# Side-chain chemistry at a helical site on CntF

A surface that mixes hydrophobic and polar side chains poses a double problem: a binder must cover the greasy groups while giving partners to the polar ones it takes out of water. The surface here belonged to CntF, the ATP-binding protein of a bacterial metal-staphylopine import system. All structures and effects on binding came from computer models of the interface, and none was measured.

Target sequence: MIKIKDVEKSYQSAHVFKRRRTPIVKGVSFECPIGATIAIIGESGSGKSTLSRMILGIEKPDKGCVTLNDQPMHKKKVRRHQIGAVFQDYTSSLHPFQTVREILFEVMCQCDGQPKEVMEVQAITLLEEVGLSKAYMDKYPNMLSGGEAQRVAIARAICINPKYILFDEAISSLDMSIQTQILDLLIHLRETRQLSYIFITHDIQAATYLCDQLIIFKNGKIEEQIPTSALHKSDNAYTRELIEKQLSF

Starting binder sequence: MAELSPEEREDEIENALWKIRLYEKELLKLAALYRQAKEEGEEDSDEARKVKNKAEQFIRFMEYQLRRLKELGLDDPDAEEMIAIIRDVLQ

Structure prediction before any mutation:
């Protein structure tokens, strides 16, 4: 179980006279049990990316804590092989001078140290799970469409056999037809691998398609936490505004 | 999902229907925009492609909610017919 308790984060201004800290995450608490799918929905500048880095244990909070099974997430021993991540810019996770084979093998070597022949079979299986044929094994990231590259990034994330995957705007740069294909893939993978998701997005409609719990995030705070099945009953003004605004293209 | 209380089941139904009605309203607007683009010979423009792609996304979301309703023992044949009509408009 991932728990976020009273988490705060501020940064110092990069201004020449750095006399102010800018609060970004302002006392955030929630839980993500095993098997849960939780969306964190916020507009640009809400602090959701800062929150995502603290959940991943990449960045330590100023106050409060992020834990996995009651242990600090910022400790590498705690998070190792437990949580995968998929980002908007897949070029941050797919080395441009490695083939898909080499990208997946690098992660597999960190996990088990298995023979190349075993890793070959596993890599082909991972590609098939994300809807790519074995023909993709020898392609470089620049030979892939955005959707294909994101499928490889998902394969890389599930390669460690995690309990959790965090998606940080993972579909936002993709064409809408490809977004739906990726969302359907994520629904399928959740079921076949018994995964738990933390889905960070600005898109409430995509969030309600994939996730069972919604956290509406504004100005570094939780505005509302609600089951997806109860969204139609929300009387929160900001939540209603997001729904109306995002039905327009 | 097999173990929903009567109250939980009703909430799931109401939510699914609410989303279907939201998507229906937007799909009618998008279909009209795309039909107009086709009549003007602009179906290959960037704007027309965005309209078509958004409509296809909303159809997919709506189909998911219709499957949820069927799992709960309900059908919405008018919504299914609208999807078929709009697909013809989109091609």
């Amino acid at each position: 179980m991932i728990k976020i308790k009273d988490v705060e984060k501020s940064y110092q201004s990069a201004h020449v006279f750095k006399r102010r800290r800018t609060p970004i995450v302002k006392g955030v608490s929630f839980e993500c049990p095993i098997g849960a799918t939780i969306a964190i929905i916020g507009e640009s500048g809400s602090g959701k990316s800062t929150l995502s880095r603290m959940i991943l244990g990449i960045e330590k909070p100023d106050k409060g804590c992020v834990t996995l099974n009651d242990q600090p997430m910022h400790k590498k021993k705690v998070r190792r092989h437990q949580i995968g991540a998929v980002f908007q810019d897949y070029t941050s996770s797919l080395h441009p001078f490695q083939t898909v084979r080499e990208i997946l093998f690098e992660v597999m070597c960190q996990c088990d140290g298995q023979p190349k022949e075993v890793m070959e079979v596993q890599a082909i299986t991972l590609l098939e799970e994300v809807g790519l044929s074995k023909a993709y094994m020898d392609k470089y990231p620049n030979m892939l469409s955005g959707g294909e590259a994101q499928r490889v990034a998902i394969a890389r994330a599930i390669c460690i056999n995690p309990k959790y995957i965090l998606f940080d705007e993972a579909i936002s740069s993709l064409d809408m037809s490809i977004q739906t294909q990726i969302l359907d893939l994520l629904i399928h993978l959740r079921e076949t691998r018994q995964l738990s998701y933390i889905f960070i997005t600005h898109d409430i409609q995509a969030a309600t398609y994939l996730c069972d719990q919604l956290i509406i995030f504004k100005n570094g705070k939780i505005e509302e936490q609600i089951p997806t099945s109860a969204l139609h009953k929300s009387d929160n003004a900001y939540t209603r505004e997001l729904i109306e605004k995002q039905l327009s293209f | 999902m097999a173990e929903l209380s009567p109250e939980e089941r009703e909430d799931e139904i109401e939510n699914a229907l609410w989303k279907i009605r939201l998507y229906e309203k937007e799909l009618l607007k998008l279909a009209a925009l795309y039909r107009q683009a086709k009549e003007e010979g602009e179906e290959d423009s960037d704007e027309a492609r965005k309209v078509k792609n958004k409509a296809e996304q909303f159809i997919r979301f709506m189909e998911y909610q219709l499957r949820r309703l069927k799992e709960l023992g309900l059908d919405d044949p008018d919504a299914e017919e609208m999807i078929a009509i709009i697909r013809d408009v989109l091609q």

The 91-residue minibinder met the site with two helices; residues numbered above 91 belong to the target. Each step edited the template, meaning the best design so far.

## Helix 2 and the Y209 patch

The first step combined S5T, N53A and F61Y. Binder S5 lay in a loop without steady target contact, N53 grazed M176, and F61 rested against L183, Q205 and Y209. The result was a predicted gain and became the template. Y61 kept the same neighbours, and the other two positions stayed peripheral. A hydroxyl may suit this partly polar patch, but no edit could be credited individually.

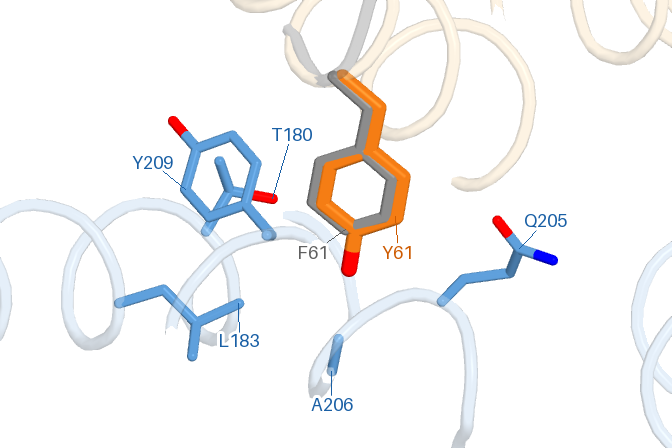
F61Y near target L183, Q205 and Y209, with the old side chain gray, the new one orange and target residues blue. Throughout, dashed lines are the polar contacts of just the one model drawn; the discussion ignores those that don't recur across predictions.

Y64Q replaced a ring that lay against target Y209. By the model, this design was more likely to bind, and it was carried forward. Q64 still touched Y209 and added a hydrogen bond to its backbone, suggesting that a flexible amide served better here than a second ring.

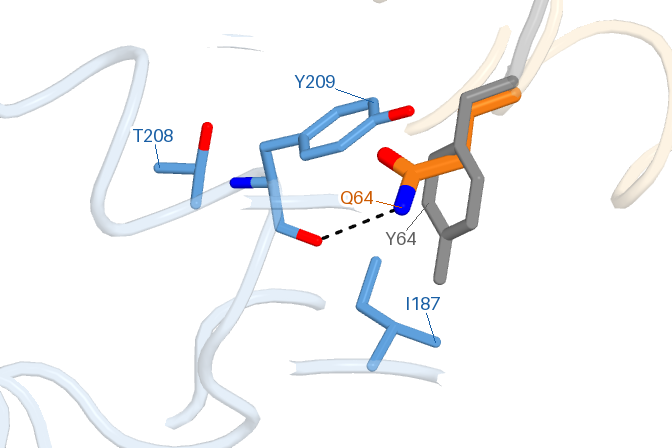
Y64Q beside target I187, T208 and Y209.

## Helix 1, from K233 to F249

D11T removed the carboxylate that formed a salt bridge with target K233. A large predicted loss followed, and the model could not place the binder with confidence. In this template, the charge pair may have helped to locate the start of helix 1.

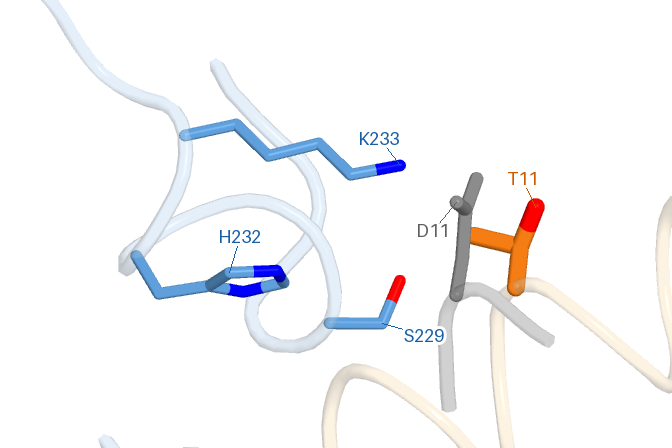
D11T near target S229, H232 and K233.

Farther along the helix, L30F altered a leucine that touched target F249. This was a predicted loss. F30 still reached F249, but binder K19 lost its hydrogen bond to T208, so the larger ring may have shifted the helix.

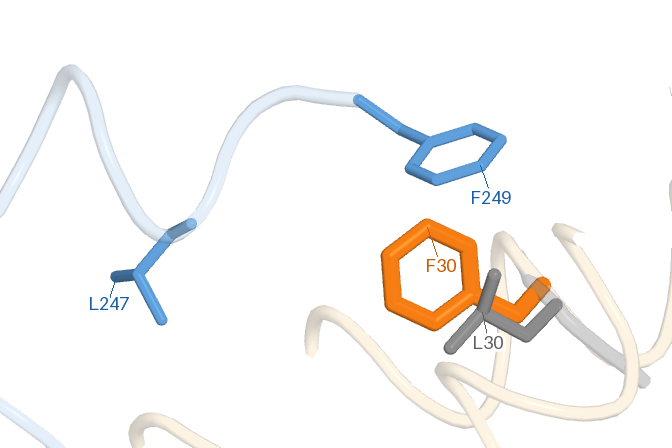
L30F beside target L247 and F249.

L22Y changed the leucine lying against target L247. The model judged the variant less likely to bind. Y22 instead met Q205 and I243, bonding to the latter's backbone, and binder F58 reached Q246. However, the K19–T208, Y23–L247 and L30–F249 contacts disappeared. Accommodating the tyrosine apparently cost more than its new contacts returned.

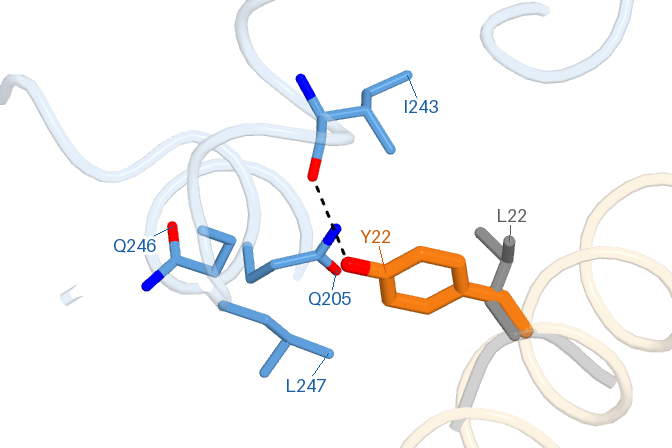
L22Y among target Q205, I243, Q246 and L247.

The next step paired L22V with E26R, at positions that both touched target L247. The predicted loss was large, and no reliable pose emerged. Valine shortens the hydrophobic reach and arginine reverses the charge; either could have been responsible.

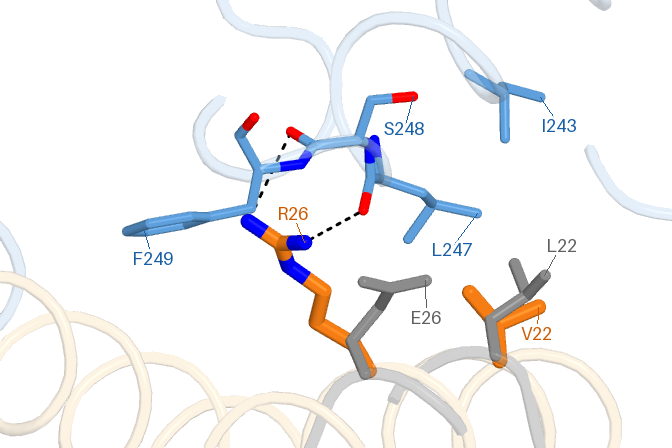
L22V and E26R near target I243, L247, S248 and F249.

## Contacts across both helices

E26P, F58N and R60M came together. Binder E26 and F58 had flanked L247, while R60 lay on T180 and formed a salt bridge with D184. The design was far less likely to bind, by the model, and its placement was uncertain. Proline can disrupt a helix, and the other edits removed a ring and a charge pair, leaving several plausible causes.

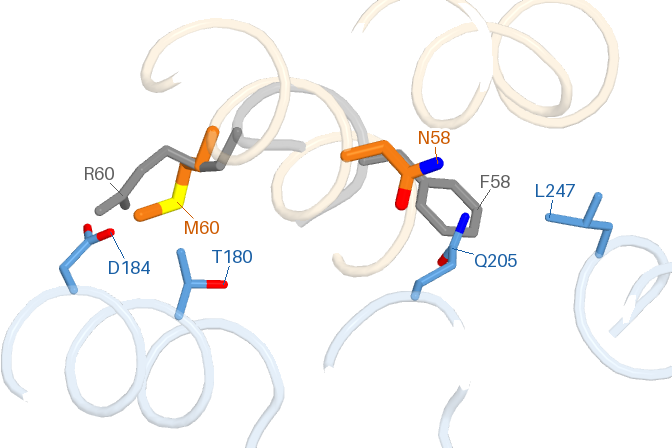
F58N and R60M with target T180, D184, Q205 and L247.

N15Q, K50R and V51L each enlarged a side chain while preserving its character. Binder N15 had touched S229 and hydrogen-bonded to H232 and the T228 backbone; K50 and V51 touched F249. The outcome was a large predicted loss. These contacts all persisted, and Q15 also bonded to the H232 backbone, so the contacts did not explain the result.

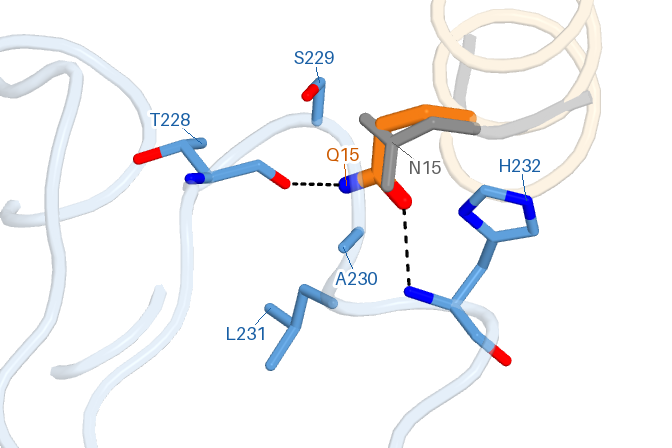
N15Q beside target T228, S229 and H232.

Y61L exchanged the ring lying against target Q205 and Y209 for a branched aliphatic group. On its own it brought a large predicted loss, with no dependable pose. Since phenylalanine and tyrosine had both been accommodated, the patch probably needed a broad aromatic face.

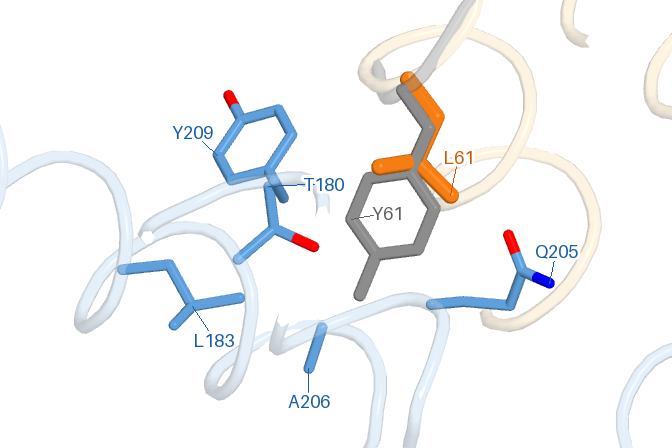
Y61L, laid onto the earlier design's pose, near target L183, Q205 and Y209.

D11T then returned alongside K19M and K54R. In the template, D11 paired with K233, K19 hydrogen-bonded to T208, and K54 touched M176 and F249. The combination gave a predicted gain and became the template. T11 contacted A230 and K233, hydrogen-bonding to the latter; M19 lay against T208; and R54 added a bond to the Q246 backbone. Binder E14 also bonded to H232, and N15 to the backbones of L231 and H232. Because D11T alone had fared badly, one or both companions presumably compensated for it or changed its setting.

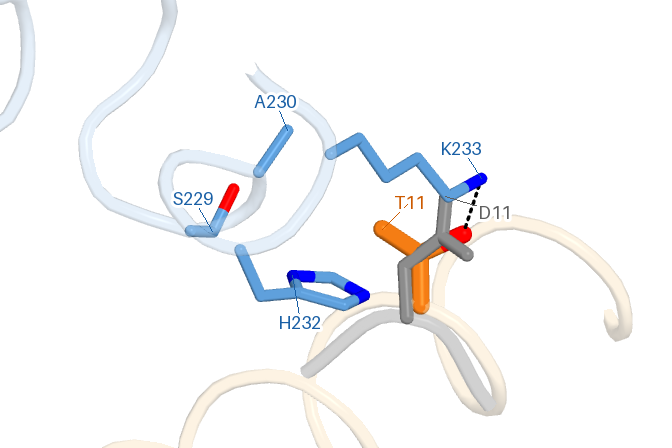
D11T with target S229, A230, H232 and K233.

Another step introduced L22I, E26Y and A53L. Binder L22 and E26 bordered L247, and A53 touched M176. The model found binding much less likely and settled on no convincing arrangement. Added bulk at 26 or 53, or branching nearer the backbone at 22, may have spoiled the fit.

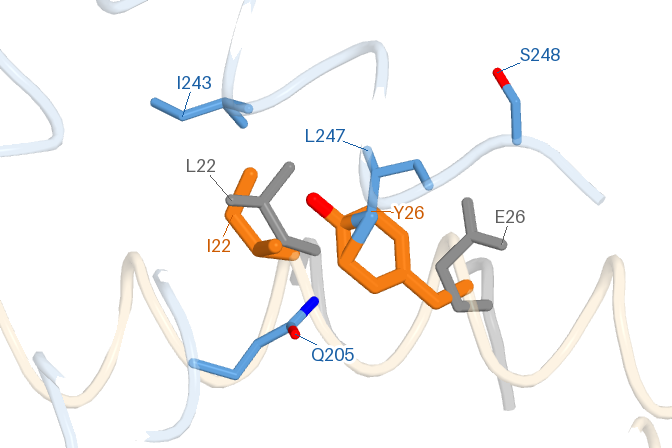
L22I and E26Y near target Q205, I243, L247 and S248.

## Around Q205 and the margins

E26Q and F58V edited two of the binder's contacts with L247. They produced a predicted gain and were kept. Q26 stayed against L247 and hydrogen-bonded to Q205 and the Q246 backbone, while V58 made no steady target contact. Binder R54 gained a bond to Q205 as Y23 lost one, and K50 and R54 left F249. Unlike a carboxylate, an amide can donate to a backbone carbonyl, and the smaller valine may have made room, though the effects were not separated.

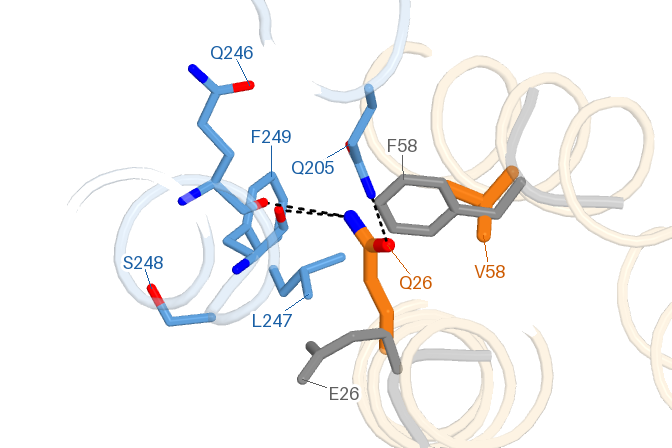
E26Q and F58V near target Q205, Q246, L247 and F249.

R60Q, Y61S and Q64N shortened a cluster on helix 2. R60 had engaged T180 and D184, Y61 had covered L183, Q205 and Y209, and Q64 had bonded to the Y209 backbone. A large predicted loss resulted, without a trustworthy pose. Removing the ring may have sufficed, as with Y61L, but charge and reach were lost too.

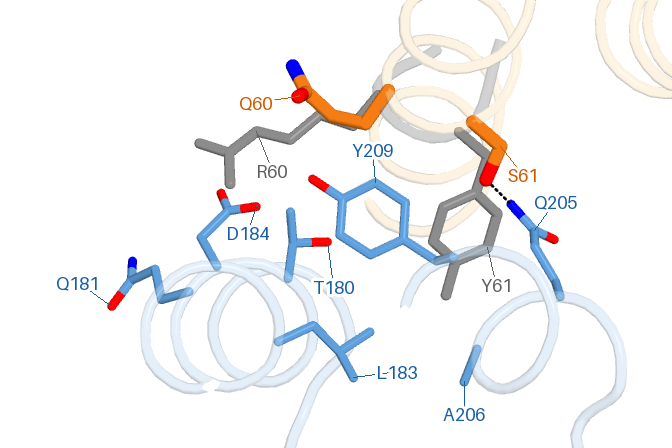
R60Q and Y61S near target T180, L183, D184, Q205 and Y209.

N15K, V51Y and Q64F were tried next. Binder N15 bonded to H232 and the backbones of T228, L231 and H232; V51 now had no steady contact; and Q64 bonded to Y209. By the model, the variant was far less likely to bind. K15 and F64 retained their packing without the hydrogen bonds, and Y51 found no steady partner. T11 lost A230 and K233, although R54 gained a bond to the F249 backbone. Losing the amides was a plausible cause.

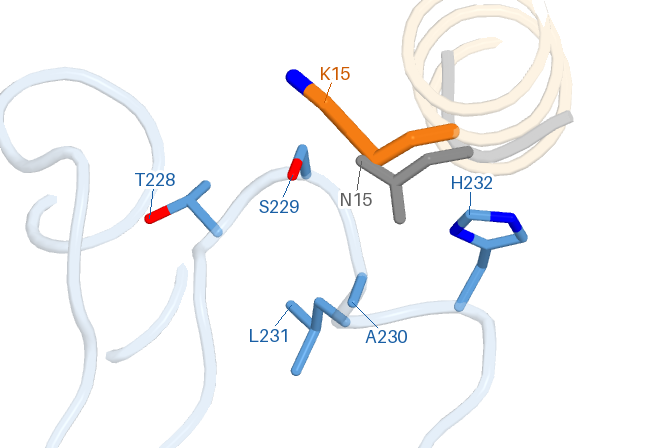
N15K beside target T228, S229, L231 and H232.

L74Q changed a binder loop residue with no steady target contact. The prediction was essentially unchanged, and the template stood. Q74 also stayed clear of the target, which probably explained the indifference, although Y23 lost its contact with L247.

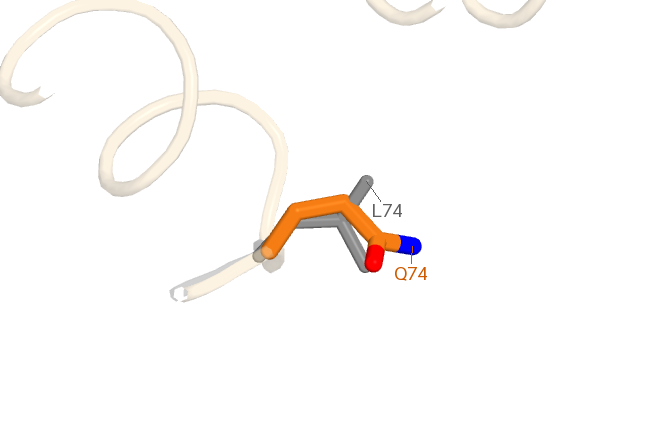
L74Q, with no target residue close enough to be drawn.

## What CntF wants from a binder

The best design carried S5T, D11T, K19M, E26Q, N53A, K54R, F58V, F61Y and Y64Q. It had a confidently modelled interface and represented a large predicted gain over the start.

Final binder sequence: MAELTPEERETEIENALWMIRLYEKQLLKLAALYRQAKEEGEEDSDEARKVKARAEQVIRYMEQQLRRLKELGLDDPDAEEMIAIIRDVLQ

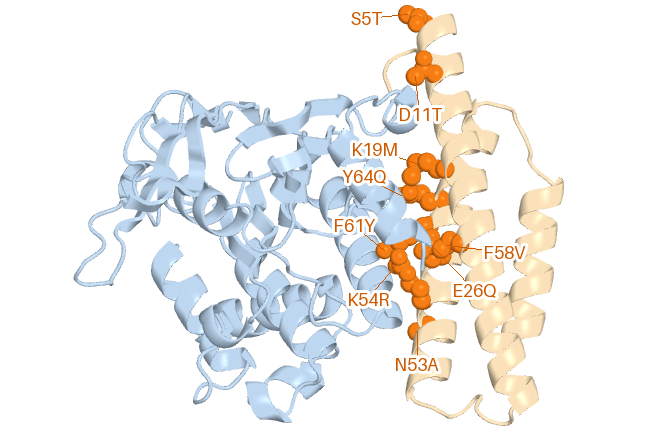
The final complex, with the target pale blue, the binder pale orange and side chains that differ from the start as orange spheres.

The predictions favored a hydrophobic stripe on binder helix 1: W18, never varied, against L231, H232 and I243, and leucines at 22 and 30 against L247 and F249. On helix 2, they favored an aromatic ring at 61 against L183, Q205 and Y209.

Around these, the preferred designs placed amides that reached the target's backbone: N15 at T228, L231 and H232, Q26 at Q246, and Q64 at Y209. Arginines at 54 and 60 served Q205 and Q246, and D184, respectively, though neither was tested alone. Threonine at 11 was favored only in company with M19 and R54.

The predictions argued against rings at 22 or 30, removing the ring at 61, and giving up the K233 salt bridge without other changes. Designs that replaced N15 or R60, or put arginine, proline or tyrosine at 26, also fared poorly, but always carried other edits that could share the blame.